The target is a nuclear transport factor 2 family protein from Aliagarivorans, and the sequence used here may be just one domain of it. The site is a patch of loops, strands and helix where aromatic and aliphatic side chains lie beside several acidic ones. The binder is a 65-residue minibinder with three helices.

Target sequence: MIPLIETLEERLRLAMLYSDTTELSELLADDLVFTNHLGQRMDKLQELDFHRERLFLFHNIELEAMQISPIQQAAVVVVTAQISGMFDGEQANGRFGFSRVWVERNGRWQVLVAHSSLITE

Starting binder sequence: SLVSWLLRQAIVWTERQNGGKLTPKDEEEIKKNVKEFLKSRGIDVSDEEIEKDFQEVKEKRAARQ

Modelled complex:
Amino acid sequence: MIPLIETLEERLRLAMLYSDTTELSELLADDLVFTNHLGQRMDKLQELDFHRERLFLFHNIELEAMQISPIQQAAVVVVTAQISGMFDGEQANGRFGFSRVWVERNGRWQVLVAHSSLITE
Amino acid sequence: SLVSWLLRQAIVWTERQNGGKLTPKDEEEIKKNVKEFLKSRGIDVSDEEIEKDFQEVKEKRAARQ
Repeated sequence: MIPLIETLEERLRLAMLYSDTTELSELLADDLVFTNHLGQRMDKLQELDFHRERLFLFHNIELEAMQISPIQQAAVVVVTAQISGMFDGEQANGRFGFSRVWVERNGRWQVLVAHSSLITE
Repeated sequence: SLVSWLLRQAIVWTERQNGGKLTPKDEEEIKKNVKEFLKSRGIDVSDEEIEKDFQEVKEKRAARQ
């Protein structure tokens, strides 16, 4: 399972990096709940719209310290991301902690829950 | 700046949840939440600094469309 989840995480990284909304739509659950570092929530359609409208523009996403915990038909991923890019037309570089829950339903693995935190130092 | 970056994120996210516009109540909640987040990280920002940066973010966003 761990190599599978690593492949899914790489697919997600590339989909975010290139704003590939077709691939994102396949990797994100229809009932996705994403919570940002300020506690604000976003669903799947809103996340896709952020990419379509170029509110999210990633120049580099570097993942490190990935921990994968498989639990039956789910996997918890905790990972640190170094991100450079633009948000709403302004440079937005930073280091983030992500927690993601991948679930397998009907032979497909999708992100059901994601939470980001901003790493300040 | 970190303050401006946090305000921009909060504004954009809030607009998307509220159908595209901020009410005066939304604006006050945004400023309060960002100030509280910064305080939790040991960063004290005055109400004057928050208000100034908030208006600058609004002006820059309006200038783009």

The binder's first helix makes most of the starting contacts, laying Val12 and Trp13 against target Phe50 and Phe87, while binder arginines pair with target Glu53, Asp88 and Glu90. Nothing here is measured: the structures are computed, and each mutation's effect is inferred from how a predictive model rates the interface. Every round mutates the reference, meaning the best design so far, and is compared with it. Mutations always refer to the binder.

Round 1 combines p.Ala10Asp and p.Val12Met, both in helix 1. The backbone of Ala10 hydrogen-bonds to target Gln40, and Val12 nestles among target Phe50, Leu55, Phe87 and Asp88. The variant ranks far lower, and the model cannot place it reliably on the target. A longer side chain may crowd the hydrophobic patch, or the new charge may be costly to bury.

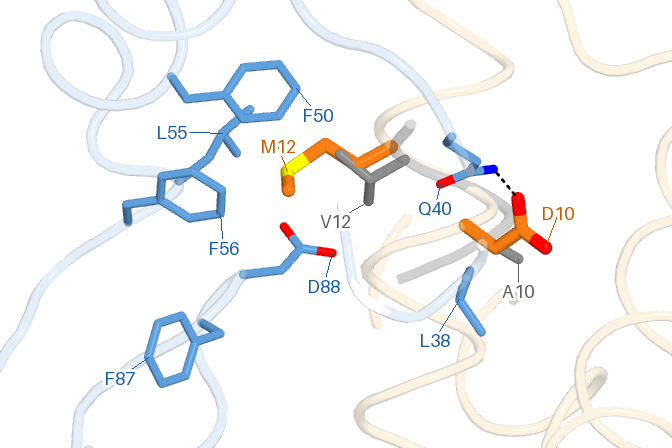
The p.Val12Met and p.Ala10Asp mutations near target Gln40, Phe50, Leu55 and Phe87, with old side chains gray, new ones orange and target residues blue. Throughout, dashed lines are the polar contacts of just the one model drawn; the text follows the consensus of the predictions, so the two can differ.

Round 2 makes p.Trp5Gln and p.Arg16Lys in the same helix. Trp5 rests on target Ala92, Phe96 and Leu118, while Arg16 lies against target Phe50 and forms a salt bridge with Glu53. This pair outperforms the start in silico and becomes the reference. Gln5 only grazes the target, whereas Lys16 keeps both partners and adds target Gln46. The large ring at position 5 seems dispensable, though neither mutation can be credited alone.

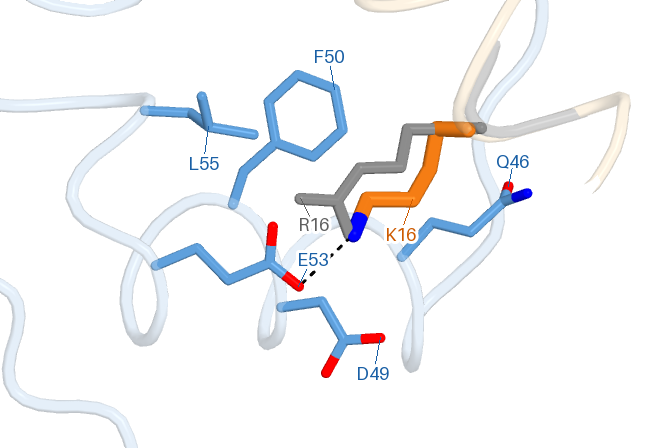
The p.Arg16Lys mutation beside target Gln46, Phe50 and Glu53.

In round 3, p.Leu2Phe, p.Gln5Met and p.Val12Ser come together. Leu2 brushes target Leu118, Gln5 skims target residues 91 to 93, and Val12 occupies its hydrophobic patch. Predicted binding is greatly diminished, and no dependable arrangement emerges. Serine is a likely culprit, since a small hydroxyl-bearing side chain replaces valine poorly among nonpolar neighbours.

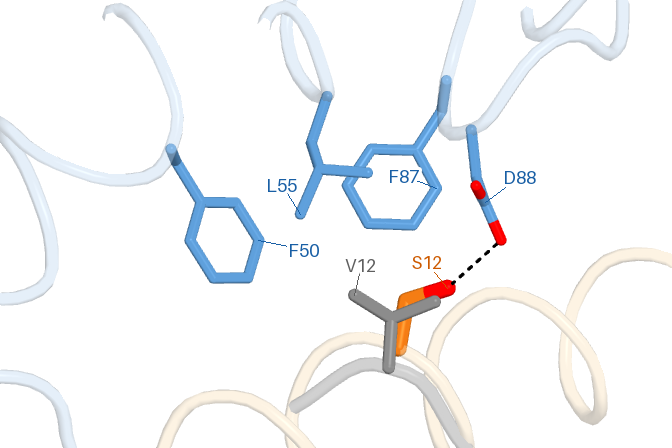
The p.Val12Ser mutation among target Phe50, Leu55, Phe87 and Asp88.

Round 4 tests p.Arg8Asn with p.Gln17Tyr. Arg8, in helix 1, lies on target Phe87, hydrogen-bonds to the Asp88 backbone and forms salt bridges with Asp88 and Glu90. Gln17 hydrogen-bonds to the backbone of target Arg41. The design underperforms badly in silico, and its position on the target is uncertain. Asparagine has neither arginine's reach nor its charge, and tyrosine may be unable to mimic the glutamine's bond.

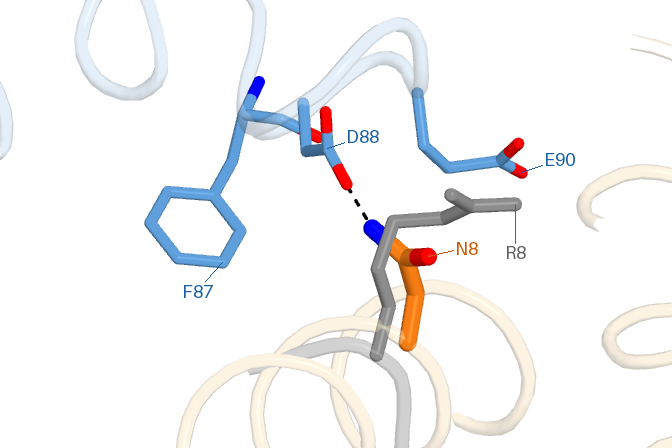
The p.Arg8Asn mutation next to target Phe87, Asp88 and Glu90.

Round 5 pairs p.Arg8Lys, at that same contact with the acidic loop, with p.Asn33Phe in helix 2, where the asparagine has no stable partner. The result ranks far below the reference. Lys8 retains the backbone bond and the bridge to target Glu90, but loses Phe87 and the Asp88 bridge. Phe33 reaches target Leu38, while binder Ala10 and Thr14 lose their bonds to target Gln40, so the new ring may be nudging helix 1 aside.

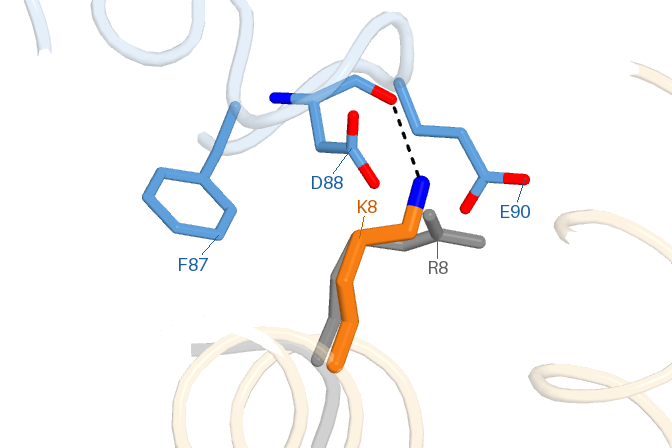
The p.Arg8Lys mutation with target Phe87, Asp88 and Glu90.

Round 6 introduces p.Gln5Trp and p.Gln9Lys. Gln5 makes only glancing contact, while Gln9 hydrogen-bonds to target His37 and leans on Phe87. The mutations are predicted to diminish binding sharply. Trp5 covers target His37, Ala92, Phe96 and Leu118, and Lys9 keeps its neighbours but not the hydrogen bond. Extra contact is no guarantee of a better interface, and a charge lying against these rings may be unwelcome.

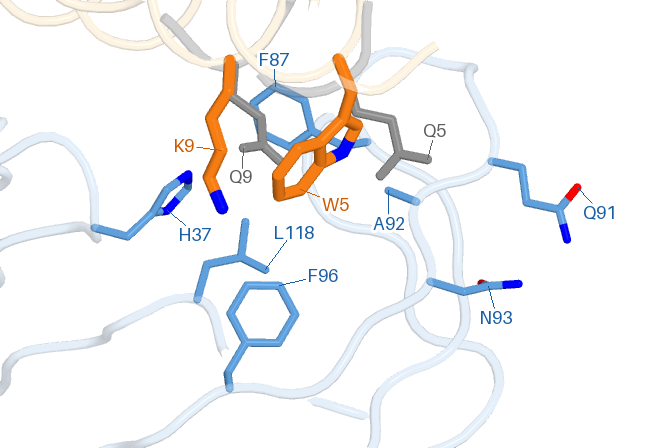
The p.Gln5Trp and p.Gln9Lys mutations near target His37, Phe87, Ala92 and Phe96.

Round 7 repeats p.Arg8Lys, now with p.Arg64Asn in helix 3. Both arginines form a salt bridge with target Asp88 and hydrogen-bond to its backbone. This variant ranks lower. Lys8 again gives up target Phe87 and the Asp88 bridge, and Asn64 holds no steady contact, so the acidic loop is probably less well secured. The drop is smaller than in round 5, hinting that Phe33 contributed to that loss.

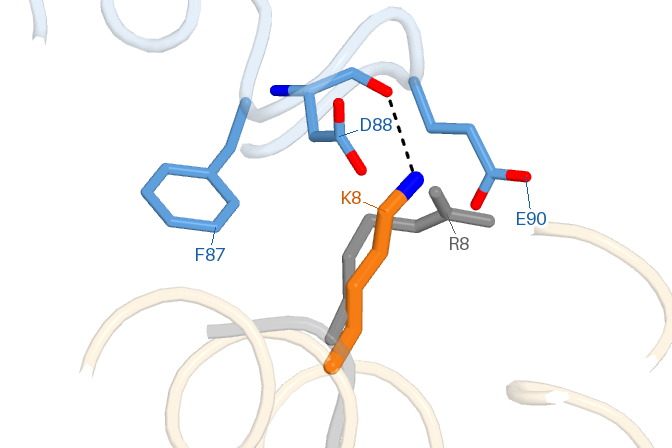
The p.Arg8Lys mutation facing target Phe87, Asp88 and Glu90.

Round 8 brings p.Trp13Met, p.Asn33Leu and p.Phe37Val. Trp13 spreads over target Phe34, Asn36, Gln40, Met42, Phe50, Phe56 and Phe87. In helix 2, Asn33 has no regular partner and Phe37 touches target Leu38 and Leu118. The trio ranks higher, and all three are carried forward.

Met13 keeps only target Gln40, Met42 and Phe50, while Leu33 and Val37 both meet target Leu38. Binder Ala10 and Thr14 lose their bonds to target Gln40, but Leu2 gains target Leu118, Leu6 gains target Leu38, and Gln5 bonds to the target Asn93 backbone. Removing two large rings may let the helices settle more closely, although the three effects cannot be separated.

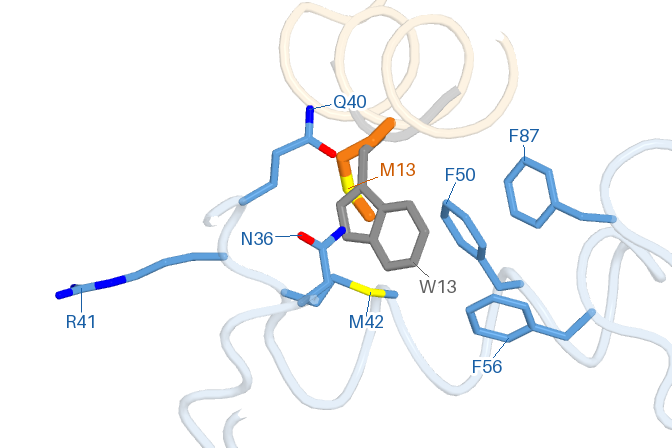
The p.Trp13Met mutation near target Gln40, Met42, Phe50 and Phe87.

Round 9 applies p.Gln5Phe and p.Met13Trp. Gln5 now touches target Ala92 and bonds to the Asn93 backbone, and Met13 lies on target Gln40, Met42 and Phe50. In silico, the pair underperforms the reference. Phe5 contacts target Ala92 and Phe96 without the hydrogen bond. Trp13 extends to target Arg41 and Gln46, and binder Gln17 loses its bond to the target Arg41 backbone. Added bulk seems to come at the expense of polar contacts.

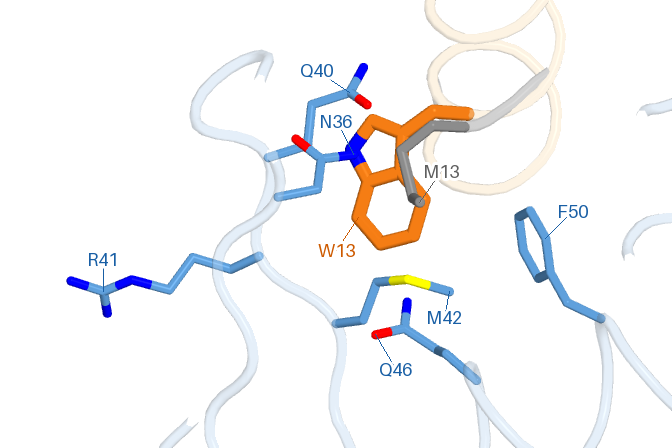
The p.Met13Trp mutation beside target Gln40, Arg41, Met42 and Phe50.

Round 10 consists of p.Gln9Thr and p.Lys21Arg. Gln9 engages target His37 and Phe87, whereas Lys21 sits in a loop with no lasting target contact. The change is predicted to boost binding, making this the new reference. Thr9 trades the old partners for target Leu38, and Arg21 stays out of the interface. A compact side chain may suit position 9, but an indirect effect of Arg21 cannot be excluded.

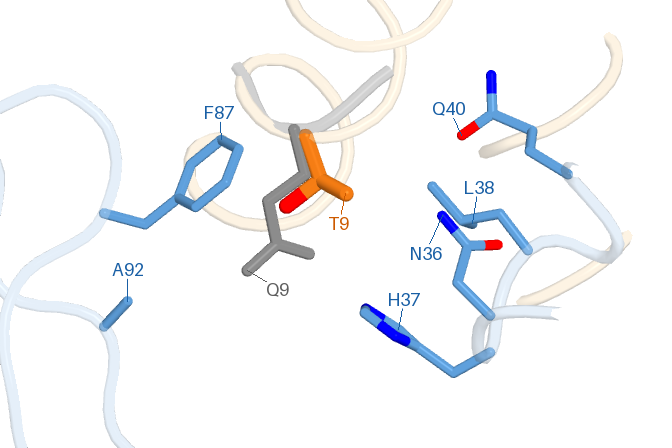
The p.Gln9Thr mutation near target His37, Leu38 and Phe87.

Round 11 joins p.Gln5Thr to p.Val34Gly. Gln5 contacts target Ala92 and Asn93, and Val34, in helix 2, just reaches target Leu38. The design ranks lower. Thr5 keeps target Ala92 but seems too short for the backbone bond. Gly34 loses touch with the target, and glycine's flexibility may also loosen the helix.

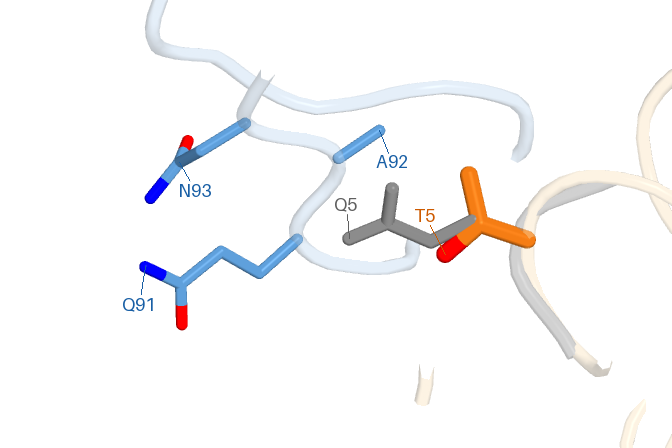
The p.Gln5Thr mutation alongside target Gln91, Ala92 and Asn93.

Round 12 makes p.Gln5Leu, p.Leu33His and p.Arg41Ile. Gln5 bonds to target Asn93, Leu33 covers target Leu38 and Gln40, and binder Arg41, in helix 2, bonds to the target Leu118 backbone and touches Thr120. Predicted binding falls steeply. Leu5 and Ile41 keep their packing but cannot form side-chain hydrogen bonds. His33 bonds to the target Leu38 backbone in place of packing there, an exchange that apparently does not make up for the losses.

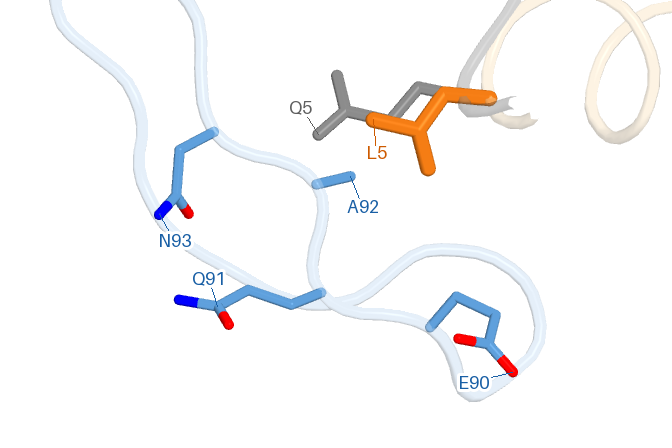
The p.Gln5Leu mutation beside target Gln91, Ala92 and Asn93.

In round 13 the mutations are p.Leu6Ile and p.Arg8Asp. Leu6 touches target Leu38, and Arg8 spans target Phe87, Asp88 and Glu90. The variant ranks much lower. Ile6 preserves its contact, but Asp8 puts a negative charge close to target Asp88 and Glu90, and binder Val12 slips off target Leu55. Repulsion in place of salt bridges is the most plausible cause.

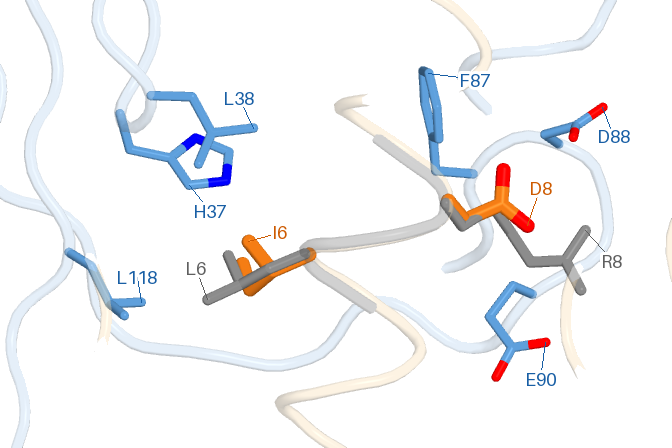
The p.Arg8Asp and p.Leu6Ile mutations near target Leu38, Asp88 and Glu90.

Round 14 combines p.Arg8Val, p.Leu33Val and p.Arg64Asn. The two arginines grip the target's acidic loop, and Leu33 sits on target Leu38 and Gln40. This design underperforms by a wide margin in silico. Val8 still touches target Phe87 and Glu90, Val33 keeps only target Leu38, and Asn64 disengages. New contacts appear elsewhere, but packing probably cannot replace the lost charge pairs.

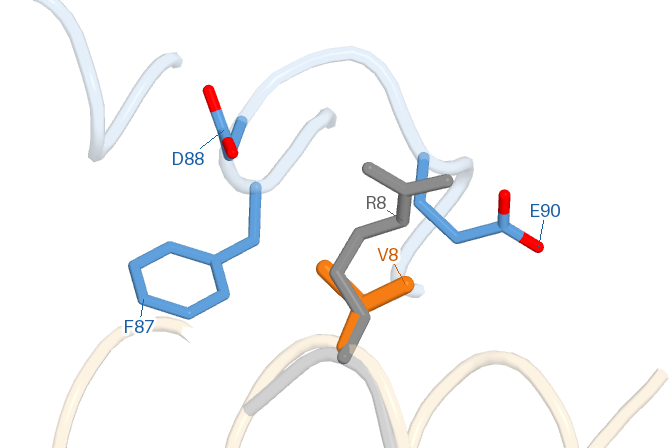
The p.Arg8Val mutation by target Phe87, Asp88 and Glu90.

Round 15 tries p.Thr9Gln, p.Lys16Arg and p.Val37Tyr. Thr9 and Val37 both touch target Leu38, and Lys16 meets target Phe50 and Glu53. A large fall in ranking follows. Gln9 returns to target His37 and Phe87, while Arg16 and Tyr37 keep their predecessors' partners. However, binder Leu2 leaves target Leu118 and Val12 leaves target Leu55, suggesting that the larger side chains shift helix 1.

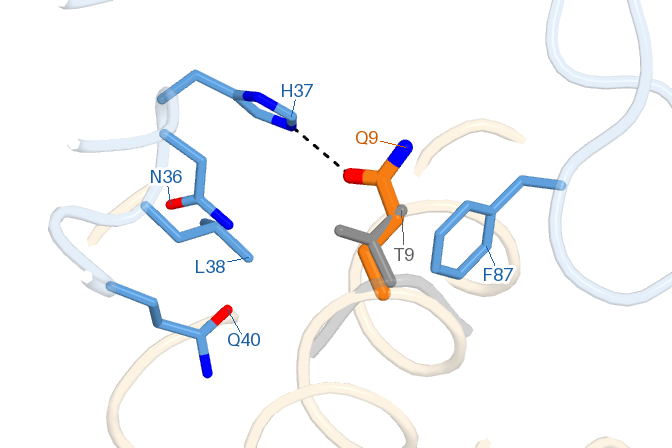
The p.Thr9Gln mutation near target His37, Leu38 and Phe87.

Round 16 couples p.Leu2Ser with p.Arg61Asn. Leu2 rests on target Leu118, and Arg61, in helix 3, forms a salt bridge with target Asp88. Binding is predicted to diminish greatly. Ser2 has no stable contact and Asn61 hardly reaches its partner. Binder Lys60 gains a bridge to target Glu90, but Arg8 loses its backbone bond and Val12 leaves target Phe50 and Leu55. These outlying contacts may help keep the centre of the interface seated.

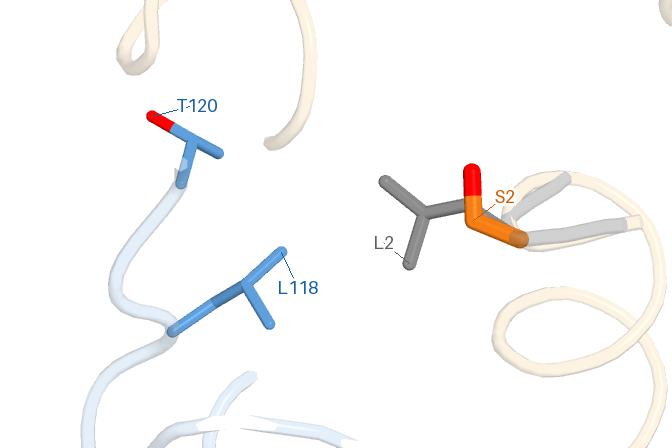
The p.Leu2Ser mutation next to target Leu118 and Thr120.

Round 17 introduces p.Gln5Phe and p.Thr9Arg, where Gln5 engages target Ala92 and Asn93 and Thr9 touches target Leu38. The pair ranks far lower. Phe5 spreads over target His37, Ala92 and Phe96 without the backbone bond, and Arg9 lies on target His37 and Phe87. Like Lys9 earlier, the arginine finds no acidic partner, which may make its charge costly.

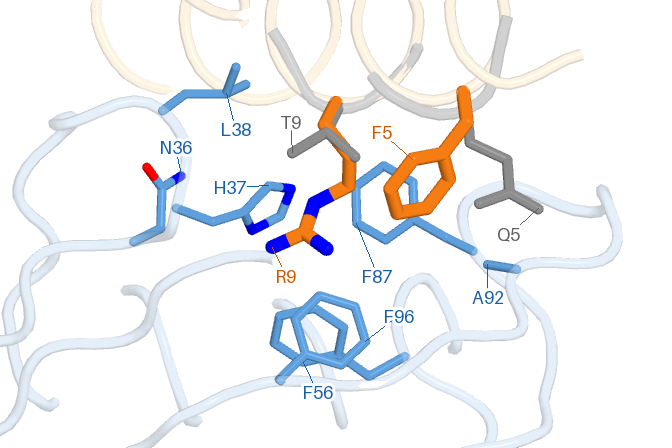
The p.Thr9Arg and p.Gln5Phe mutations among target His37, Phe87, Ala92 and Phe96.

Round 18 makes p.Ala10Glu and p.Leu33Glu. Ala10 lightly touches target Leu38 and Gln40, and Leu33 sits against both. In silico, the variant underperforms heavily. Glu10 gains a hydrogen bond to target Gln40, but Glu33 makes no lasting contact and binder Val12 loses target Leu55. Carboxylates are probably poor neighbours for the nonpolar target Leu38.

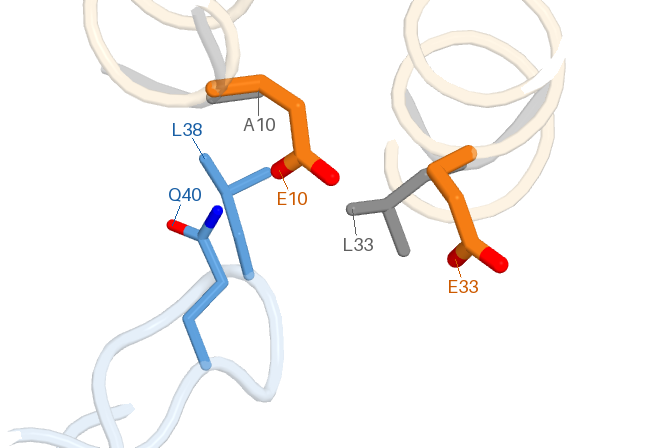
The p.Ala10Glu and p.Leu33Glu mutations near target Leu38 and Gln40.

Round 19 pairs p.Gln5Leu with p.Gln17Leu. These glutamines hydrogen-bond to the backbones of target Asn93 and Arg41, respectively. The design ranks far below the reference. Leu5 touches target Ala92 and Leu17 touches target Gln40, but both bonds are gone. Packing shifts along helix 1, and Arg8 no longer lies against target Phe87 or Asp88. The two amides may hold the helix in register.

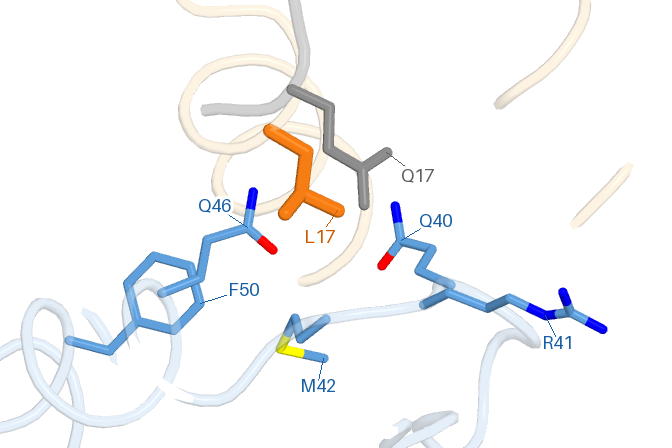
The p.Gln17Leu mutation near target Gln40, Arg41 and Met42.

The best design overall comes from round 10 and carries p.Trp5Gln, p.Gln9Thr, p.Trp13Met, p.Arg16Lys, p.Lys21Arg, p.Asn33Leu and p.Phe37Val. It ranks far higher than the start, and its interface is predicted with confidence.

Final binder sequence: SLVSQLLRTAIVMTEKQNGGRLTPKDEEEIKKLVKEVLKSRGIDVSDEEIEKDFQEVKEKRAARQ

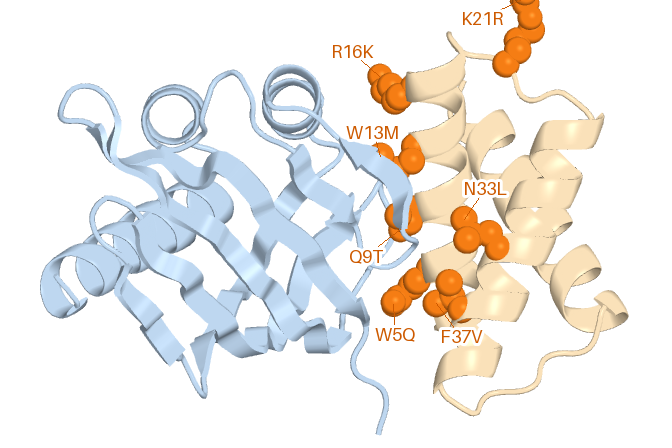
The whole final complex, with the target pale blue, the binder pale orange and side chains that differ from the start as orange spheres.

Because no mutation is tested alone, the lessons rest on patterns across rounds. The predictions favor positive charge facing the target's acids: binder Arg8 at target Asp88 and Glu90, supported by Arg61 and Arg64 at Asp88, and binder Lys16 at target Glu53. They favor modestly sized nonpolar side chains in the centre, with binder Val12 against target Phe50, Leu55 and Phe87, and binder Met13 against target Met42 and Phe50. Target Leu38 is best covered by binder Leu6, Thr9, Leu33 and Val37, and target Leu118 by binder Leu2. Around the edges, the preferred side chains hydrogen-bond to the target's backbone: binder Gln5 to Asn93, binder Gln17 to Arg41, and binder Arg41 to Leu118.

The predictions disfavor replacing binder Arg8 or Val12, putting acids at binder positions 8, 10 or 33, and placing a long basic side chain at position 9. They also lean against large aromatic rings at positions 5, 13, 33 and 37, and against trading backbone hydrogen bonds for extra hydrophobic contact.